Researcher: The target is an XRE family transcriptional regulator from an unclassified Mesorhizobium, possibly just one domain of it. The binder is a nanobody.

Target: MDSPNTYEIAPPRDVRGRHIRAARILLDWTKARAAQECGVGVNTIGRFEEGLEKLTSRTVGAIVRTFEANGVMFVRADVGAGVFLRNTLDGE

Starting nanobody: EVQLVESGGGLVQTGDSLRLSCAASGSTSNIWEMAWFRQAPGKQRELVARVFYNGTIEYADFAKVRFTISRDTAKQTVYLQMSSLRPEDTAVYYCAVAEGFSNYWGQGTQVTVSS

A model of the two together, with the target as the first chain:
Amino acid sequence: MDSPNTYEIAPPRDVRGRHIRAARILLDWTKARAAQECGVGVNTIGRFEEGLEKLTSRTVGAIVRTFEANGVMFVRADVGAGVFLRNTLDGE
Amino acid sequence: EVQLVESGGGLVQTGDSLRLSCAASGSTSNIWEMAWFRQAPGKQRELVARVFYNGTIEYADFAKVRFTISRDTAKQTVYLQMSSLRPEDTAVYYCAVAEGFSNYWGQGTQVTVSS
Repeated sequence: MDSPNTYEIAPPRDVRGRHIRAARILLDWTKARAAQECGVGVNTIGRFEEGLEKLTSRTVGAIVRTFEANGVMFVRADVGAGVFLRNTLDGE
Repeated sequence: EVQLVESGGGLVQTGDSLRLSCAASGSTSNIWEMAWFRQAPGKQRELVARVFYNGTIEYADFAKVRFTISRDTAKQTVYLQMSSLRPEDTAVYYCAVAEGFSNYWGQGTQVTVSS
């Protein structure tokens, strides 16, 4: 029996590199811009996005919070995971 | 869920100042945006000012010089300081908050500016 779909904010440990890449693209940021905003090296962002580097939970948390501070929601649901860019209150 | 309590509206004269307050309570850990909108009789509701989670502030053109939005995170309260008020500022002012997956709107507070 299928459960109803539910949505929640993903904990940082569930956010993967491909979700960070999606978030960066939604914000129209370069890897350099993302590295600057997150306070990490450009190679660190790039390798994390590609799944080539494992980062500490503290560093992943800092990256996730940076994207969240810029309007990104990392979402976990029963059927999968997603990345949203928040609309403003007037729909933009 | 978030509950909003607005205050500070009233009847004032042209040139006066007024400070609106909106206190948010409940679940506030995922607030993305807090904002003031206004709606004059017969007109569409319009943005006045907003502040985002990262501290970025945006103003409507008419508000840029005369109005200031601010937030007290300890009180979960957003303010709109309005100065040099004019009759065209007469409207119902609404507080609004984006939190998590939902948007919340206050009941509105009337501001009336007499000539």

Where is the site?

Modeller: It spans the target's helical E68–N70, the adjoining G71, strand residues Y7–I9, M73, V75 and F84, and the R86–D90 loop. Numbering is sequential along each chain, not an antibody scheme. All structures and outcomes here are computed, with no laboratory measurement behind them.

Researcher: The starting nanobody is our parent sequence. What happens to binding with F52L, Y53E and F101Y?

Modeller: Predicted binding falls sharply, with no reliable placement on the target. In CDR2, F52 rests on target T88 and Y53 on target A69; CDR3's F101 lies against target Y7, E8, I9, M73 and V75. A new hydroxyl may suit that largely hydrophobic patch poorly, and glutamate may repel target E68.

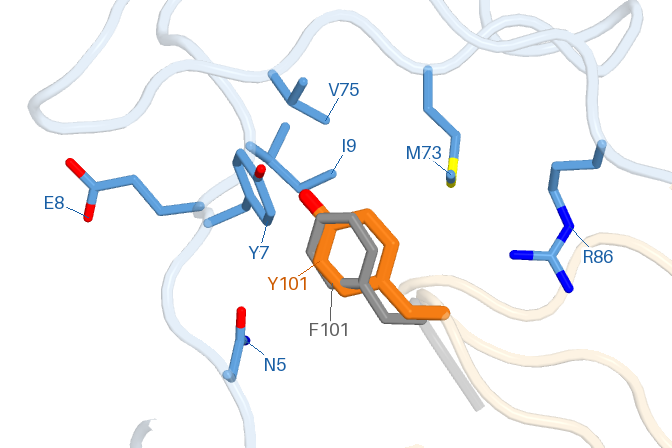
F101Y near target Y7, I9, M73 and V75, with the old side chain gray, the new one orange and target residues blue. These views use one predicted model apiece and draw its polar contacts as dashes; the text follows the consensus of the predictions, so the two can differ.

Researcher: Are E33D, R50Y and S102P tolerated without loss of affinity?

Modeller: No, much predicted affinity is lost, and the docking becomes uncertain. CDR1's E33 hydrogen-bonds to the target's L89 backbone, which a shorter aspartate may not reach. Tyrosine cannot replace the salt bridge from CDR2's R50 to target D90. Proline restricts CDR3 where S102 grazes target R86.

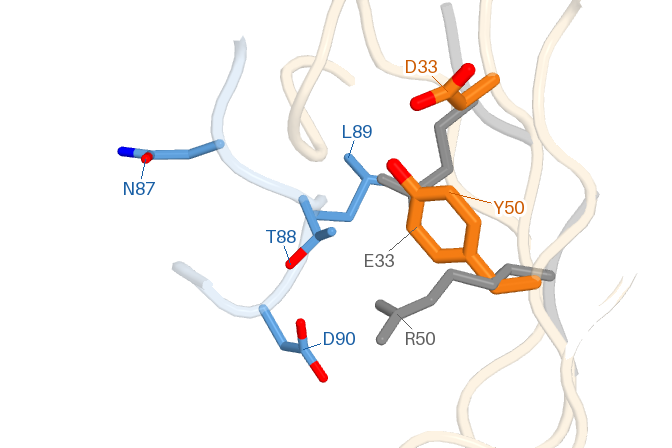
E33D and R50Y overlaid on the parent pose, near target T88, L89 and D90.

Researcher: Do W32S and A35I bring stronger binding?

Modeller: No, modelled binding weakens greatly, leaving no dependable arrangement. CDR1's W32 covers target A69, N70, G71 and R86, a surface serine is probably too small to span. Isoleucine also adds bulk where A35 just brushes target L89.

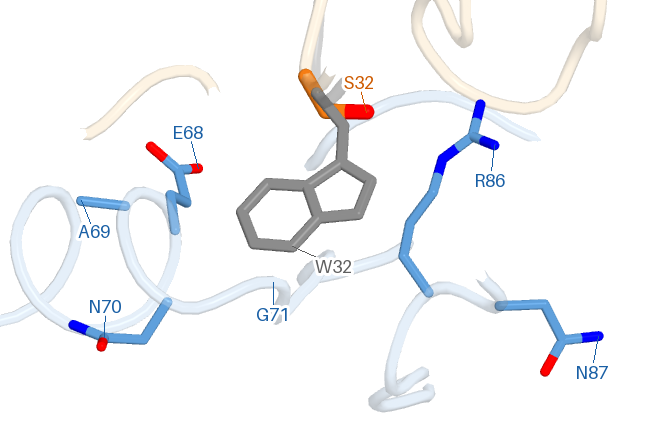
W32S overlaid on the parent pose, near target A69, N70, G71 and R86.

Researcher: Is the A98V, G100S, F101Y variant an upgrade or a downgrade?

Modeller: A large predicted downgrade, without a convincing complex. In CDR3, A98 touches target L89 and G100's backbone hydrogen-bonds to target R86. All three mutations add atoms, which could crowd this loop.

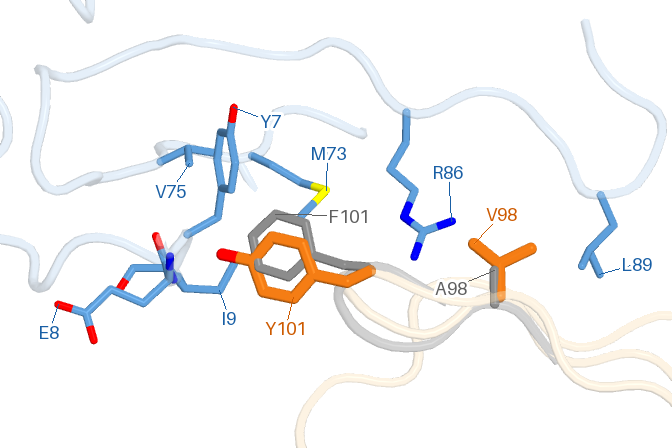
F101Y and A98V overlaid on the parent pose, near target I9, M73, R86 and L89.

Researcher: Are W32Y, F52L and S102G likely to make the binder stickier?

Modeller: Yes, it is predicted to be stickier, and this becomes the parent sequence. Y32 keeps target G71 and R86, trading A69 and N70 for M73. L52 loses steady contact, while G102 gains a backbone hydrogen bond to target R86, perhaps through glycine's flexibility. Nearby, binder Y53 reaches target E68, and binder N54 gains a backbone-to-backbone hydrogen bond with target A69 and another hydrogen bond to N70. No single mutation can take the credit, but F52L alone seems unlikely to explain the first variant's loss.

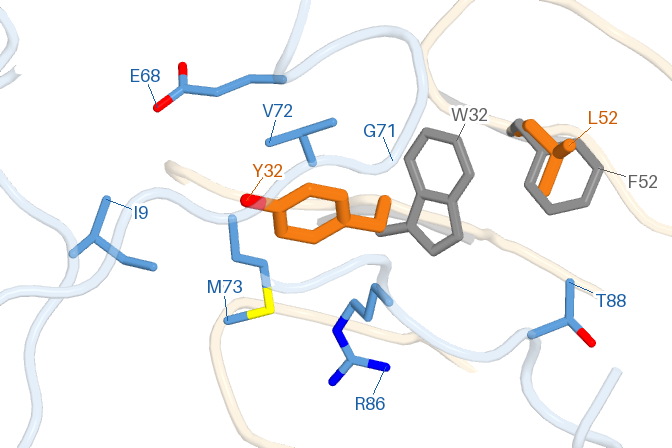
W32Y and F52L near target G71, M73, R86 and T88.

Researcher: What does introducing R50T and V97D do to binding?

Modeller: Predicted binding drops steeply, and the nanobody finds no clear position. Threonine gives up the salt bridge to target D90. CDR3's V97 only skims target L89, but aspartate puts charge at a position that usually faces the nanobody's core.

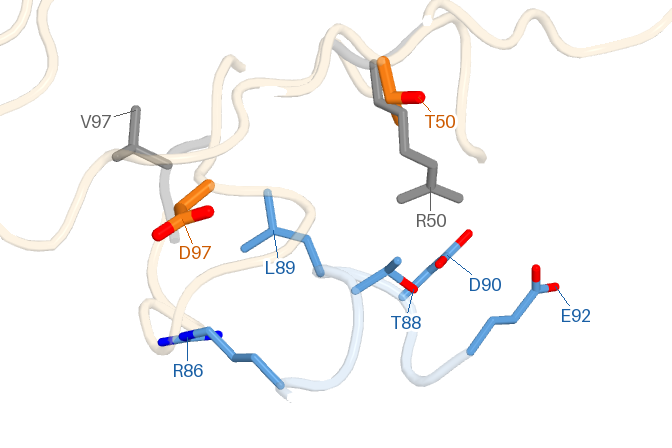
R50T and V97D overlaid on the parent pose, near target T88, L89 and D90.

Researcher: Does affinity survive Y53I, N54W and N103F?

Modeller: No, computed affinity falls a long way, with the placement unresolved. Isoleucine replaces the ring lying on target E68 and A69. N54 hydrogen-bonds to target N70, and CDR3's N103 to target R86; bulky aromatics probably cannot stand in for these small amides.

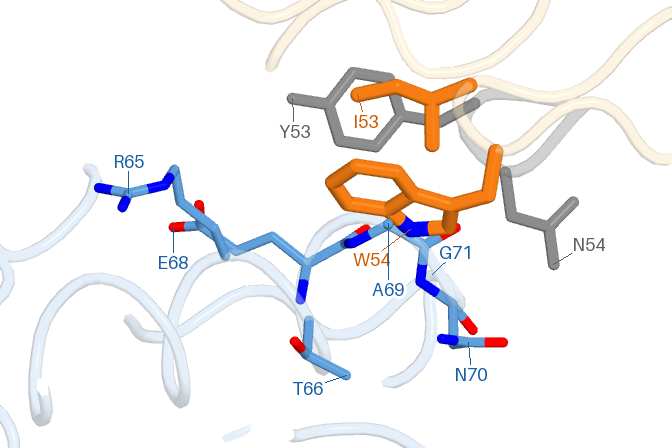
N54W and Y53I overlaid on the parent pose, near target E68, A69 and N70.

Researcher: Do E33M and F101Y strengthen binding over the parent sequence?

Modeller: No, expected binding is far weaker, and the docking is unreliable. Methionine lacks the carboxylate that meets the target's L89 backbone, and tyrosine again brings a hydroxyl toward the hydrophobic strands. Either could be responsible.

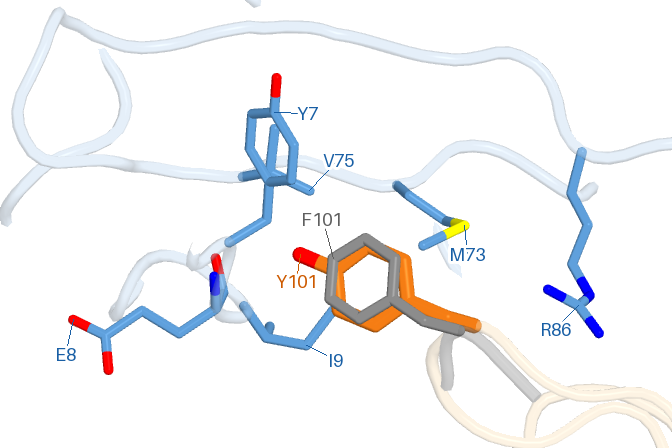
F101Y near target Y7, I9, M73 and V75.

Researcher: Is G100D with N103W a step up or down?

Modeller: A long step down in the prediction, with no trustworthy pose. Both original residues hydrogen-bond to target R86. Aspartate might seem a natural partner for arginine, but G100 binds through its backbone, which a side chain may distort. Tryptophan could crowd target L89.

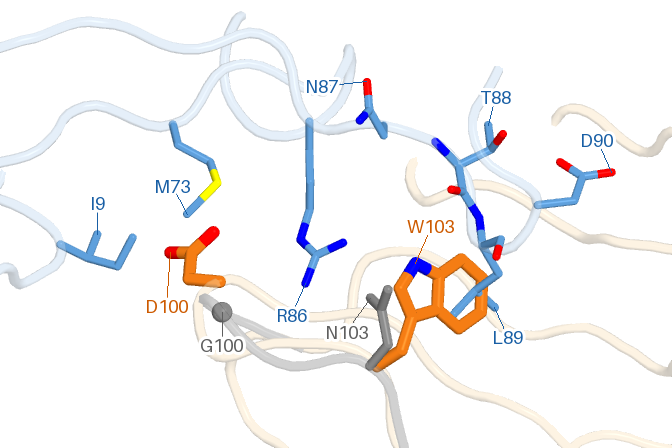
G100D and N103W overlaid on the parent pose, near target R86 and L89.

Researcher: Would A98Q, G102S and N103S make it stickier?

Modeller: No, it is likely much less sticky, and its position is uncertain. Glutamine enlarges the small residue on target L89. Restoring S102 may cost the backbone bond to target R86, which a shortened residue 103 may also miss.

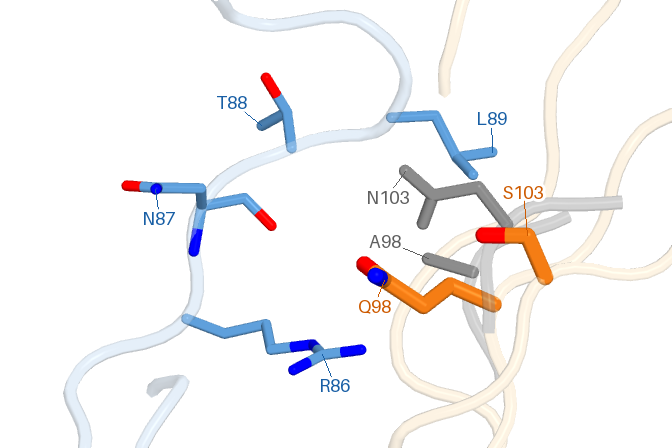
A98Q and N103S near target R86 and L89.

Researcher: How does binding respond to G100I and F101Y?

Modeller: It decreases greatly in the model, and no well-defined complex emerges. Branched isoleucine may constrain the backbone that meets target R86, immediately beside the altered ring on the target's strands.

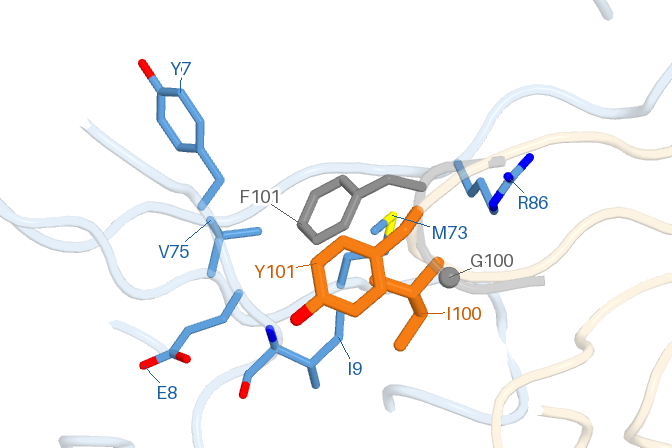
F101Y and G100I overlaid on the parent pose, near target I9, M73 and R86.

Researcher: Are A98Q, E99G and G100I tolerated?

Modeller: No, predicted affinity is far lower, and the nanobody docks in a shifted pose. Q98 keeps target L89 and adds hydrogen bonds to R86 and the N87 backbone. G99 loses E99's slight touch on target R86, and I100 swaps the backbone bond to R86 for contact with target E8, I9 and M73.

In CDR1, N30 bonds to the target's Y7 backbone and Y32 moves from target G71 to I9. Binder E33 gains a salt bridge to target R86 but loses T88 and the L89 backbone bond. The new contacts apparently do not make up for the original fit.

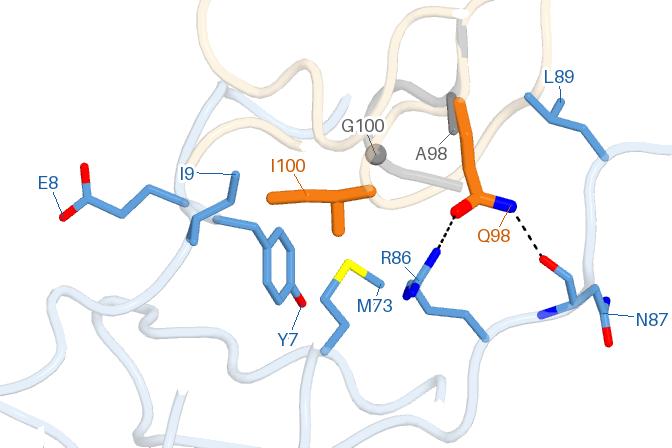
G100I and A98Q near target I9, M73, R86 and L89, with the old binder overlaid on the new pose.

Researcher: Do R50Y, V97I and F101G give stronger binding?

Modeller: No, predicted binding is much weaker, with no settled placement. The salt bridge to target D90 and the ring covering the target's strands are both removed, which probably matters more than enlarging V97 at the edge of target L89.

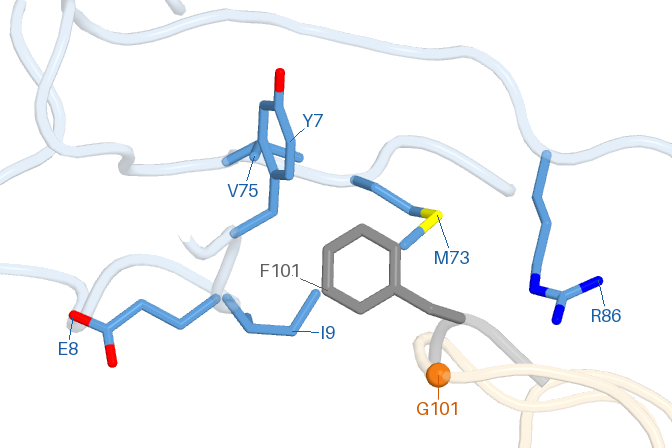
F101G overlaid on the parent pose, near target Y7, I9, M73 and V75.

Researcher: Is R50Q, Y53I, N103W an upgrade or a downgrade?

Modeller: A major computed downgrade, and the pose is doubtful. Glutamine is polar but lacks the charge to pair with target D90. Isoleucine offers target E68 no polar partner, and tryptophan may be too bulky between target R86 and L89.

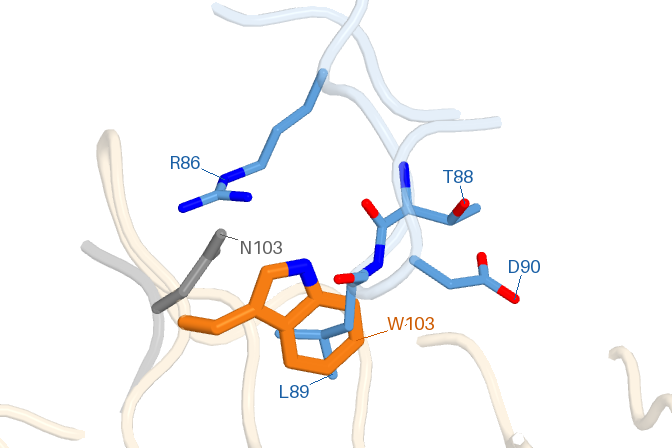
N103W overlaid on the parent pose, near target R86 and L89.

Researcher: Are Y53R and V97A likely to make it stickier?

Modeller: Yes, the prediction is stickier, and both mutations join the parent sequence. R53 keeps tyrosine's contacts with target E68 and A69 and adds a salt bridge to E68. A97 skims target L89 as valine does, and binder Y32 loses target M73. The charge pair is a plausible cause, consistent with the losing variants carrying glutamate or isoleucine here, though it is not isolated from V97A.

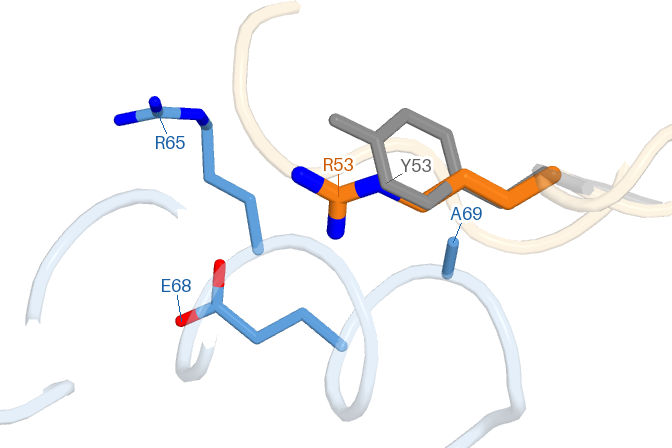
Y53R near target R65, E68 and A69.

Researcher: What happens with R50N, F101L and G102D?

Modeller: Predicted binding decreases sharply, with no credible docking. Asparagine cannot form the salt bridge to target D90. Leucine stays hydrophobic but lacks phenylalanine's broad face, and aspartate may disturb the backbone bond from G102 to target R86.

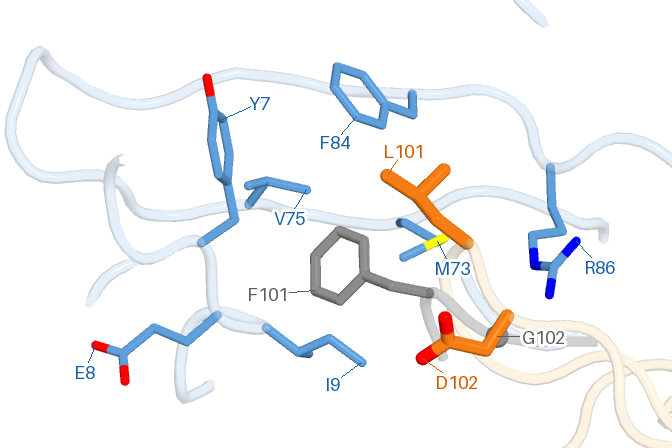
F101L and G102D overlaid on the parent pose, near target I9, M73, V75 and R86.

Researcher: Can it take A97L and F101Q without losing affinity?

Modeller: No, modelled affinity drops greatly, and the arrangement is unclear. Glutamine presents a polar amide to target I9, M73 and V75. A97's faint contact with target L89 says little about leucine's effect.

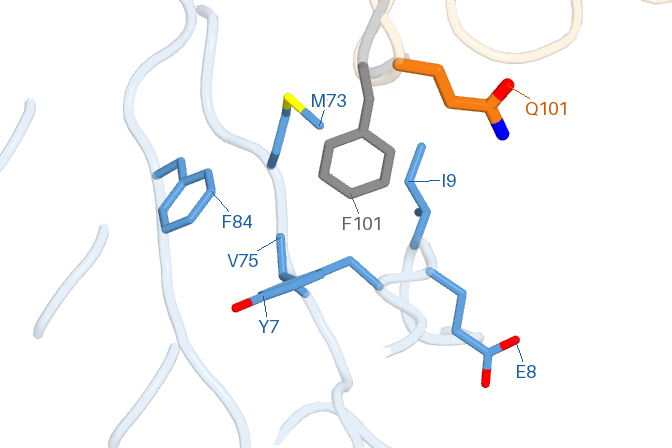
F101Q overlaid on the parent pose, near target I9, M73 and V75.

Researcher: Do A98M, G102R and N103G improve on the parent sequence?

Modeller: No, expected binding weakens severely, without a reliable pose. Methionine may crowd target L89, arginine brings like charge near target R86, and glycine removes N103's amide.

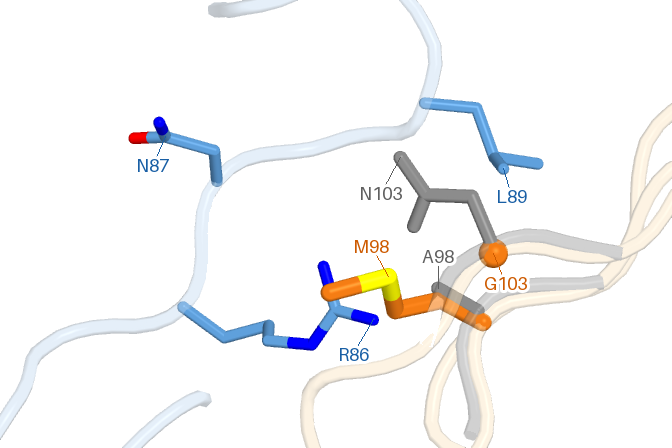
A98M and N103G near target R86, N87 and L89.

Researcher: Which design comes out best overall?

Modeller: The one carrying W32Y, F52L, Y53R, V97A and S102G. It has a confidently modelled interface and is predicted to bind far better than the start.

Final nanobody: EVQLVESGGGLVQTGDSLRLSCAASGSTSNIYEMAWFRQAPGKQRELVARVLRNGTIEYADFAKVRFTISRDTAKQTVYLQMSSLRPEDTAVYYCAAAEGFGNYWGQGTQVTVSS

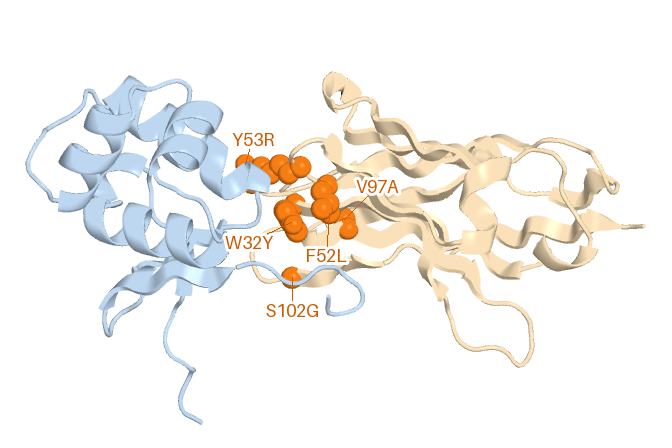
The final complex, with the target pale blue, the binder pale orange and side chains that differ from the start as orange spheres.

Researcher: So what does this target want from a binder?

Modeller: The predictions favor phenylalanine at binder position 101 on the target's hydrophobic strands. Around target R86, they favor the binder's Y32, glycines at 100 and 102, and the small amide of N103. Target L89 is cradled by binder F37, A96 and A98, with E33 bonding to its backbone. Binder R50 and R53 pair with target D90 and E68, while N54 hydrogen-bonds to target A69 and N70.

They disfavor replacing F101, even with tyrosine, removing R50's charge or E33's reach, and adding bulk at binder positions 97, 98, 100, 102 or 103. Every variant combines mutations, so these preferences for individual positions remain inferences.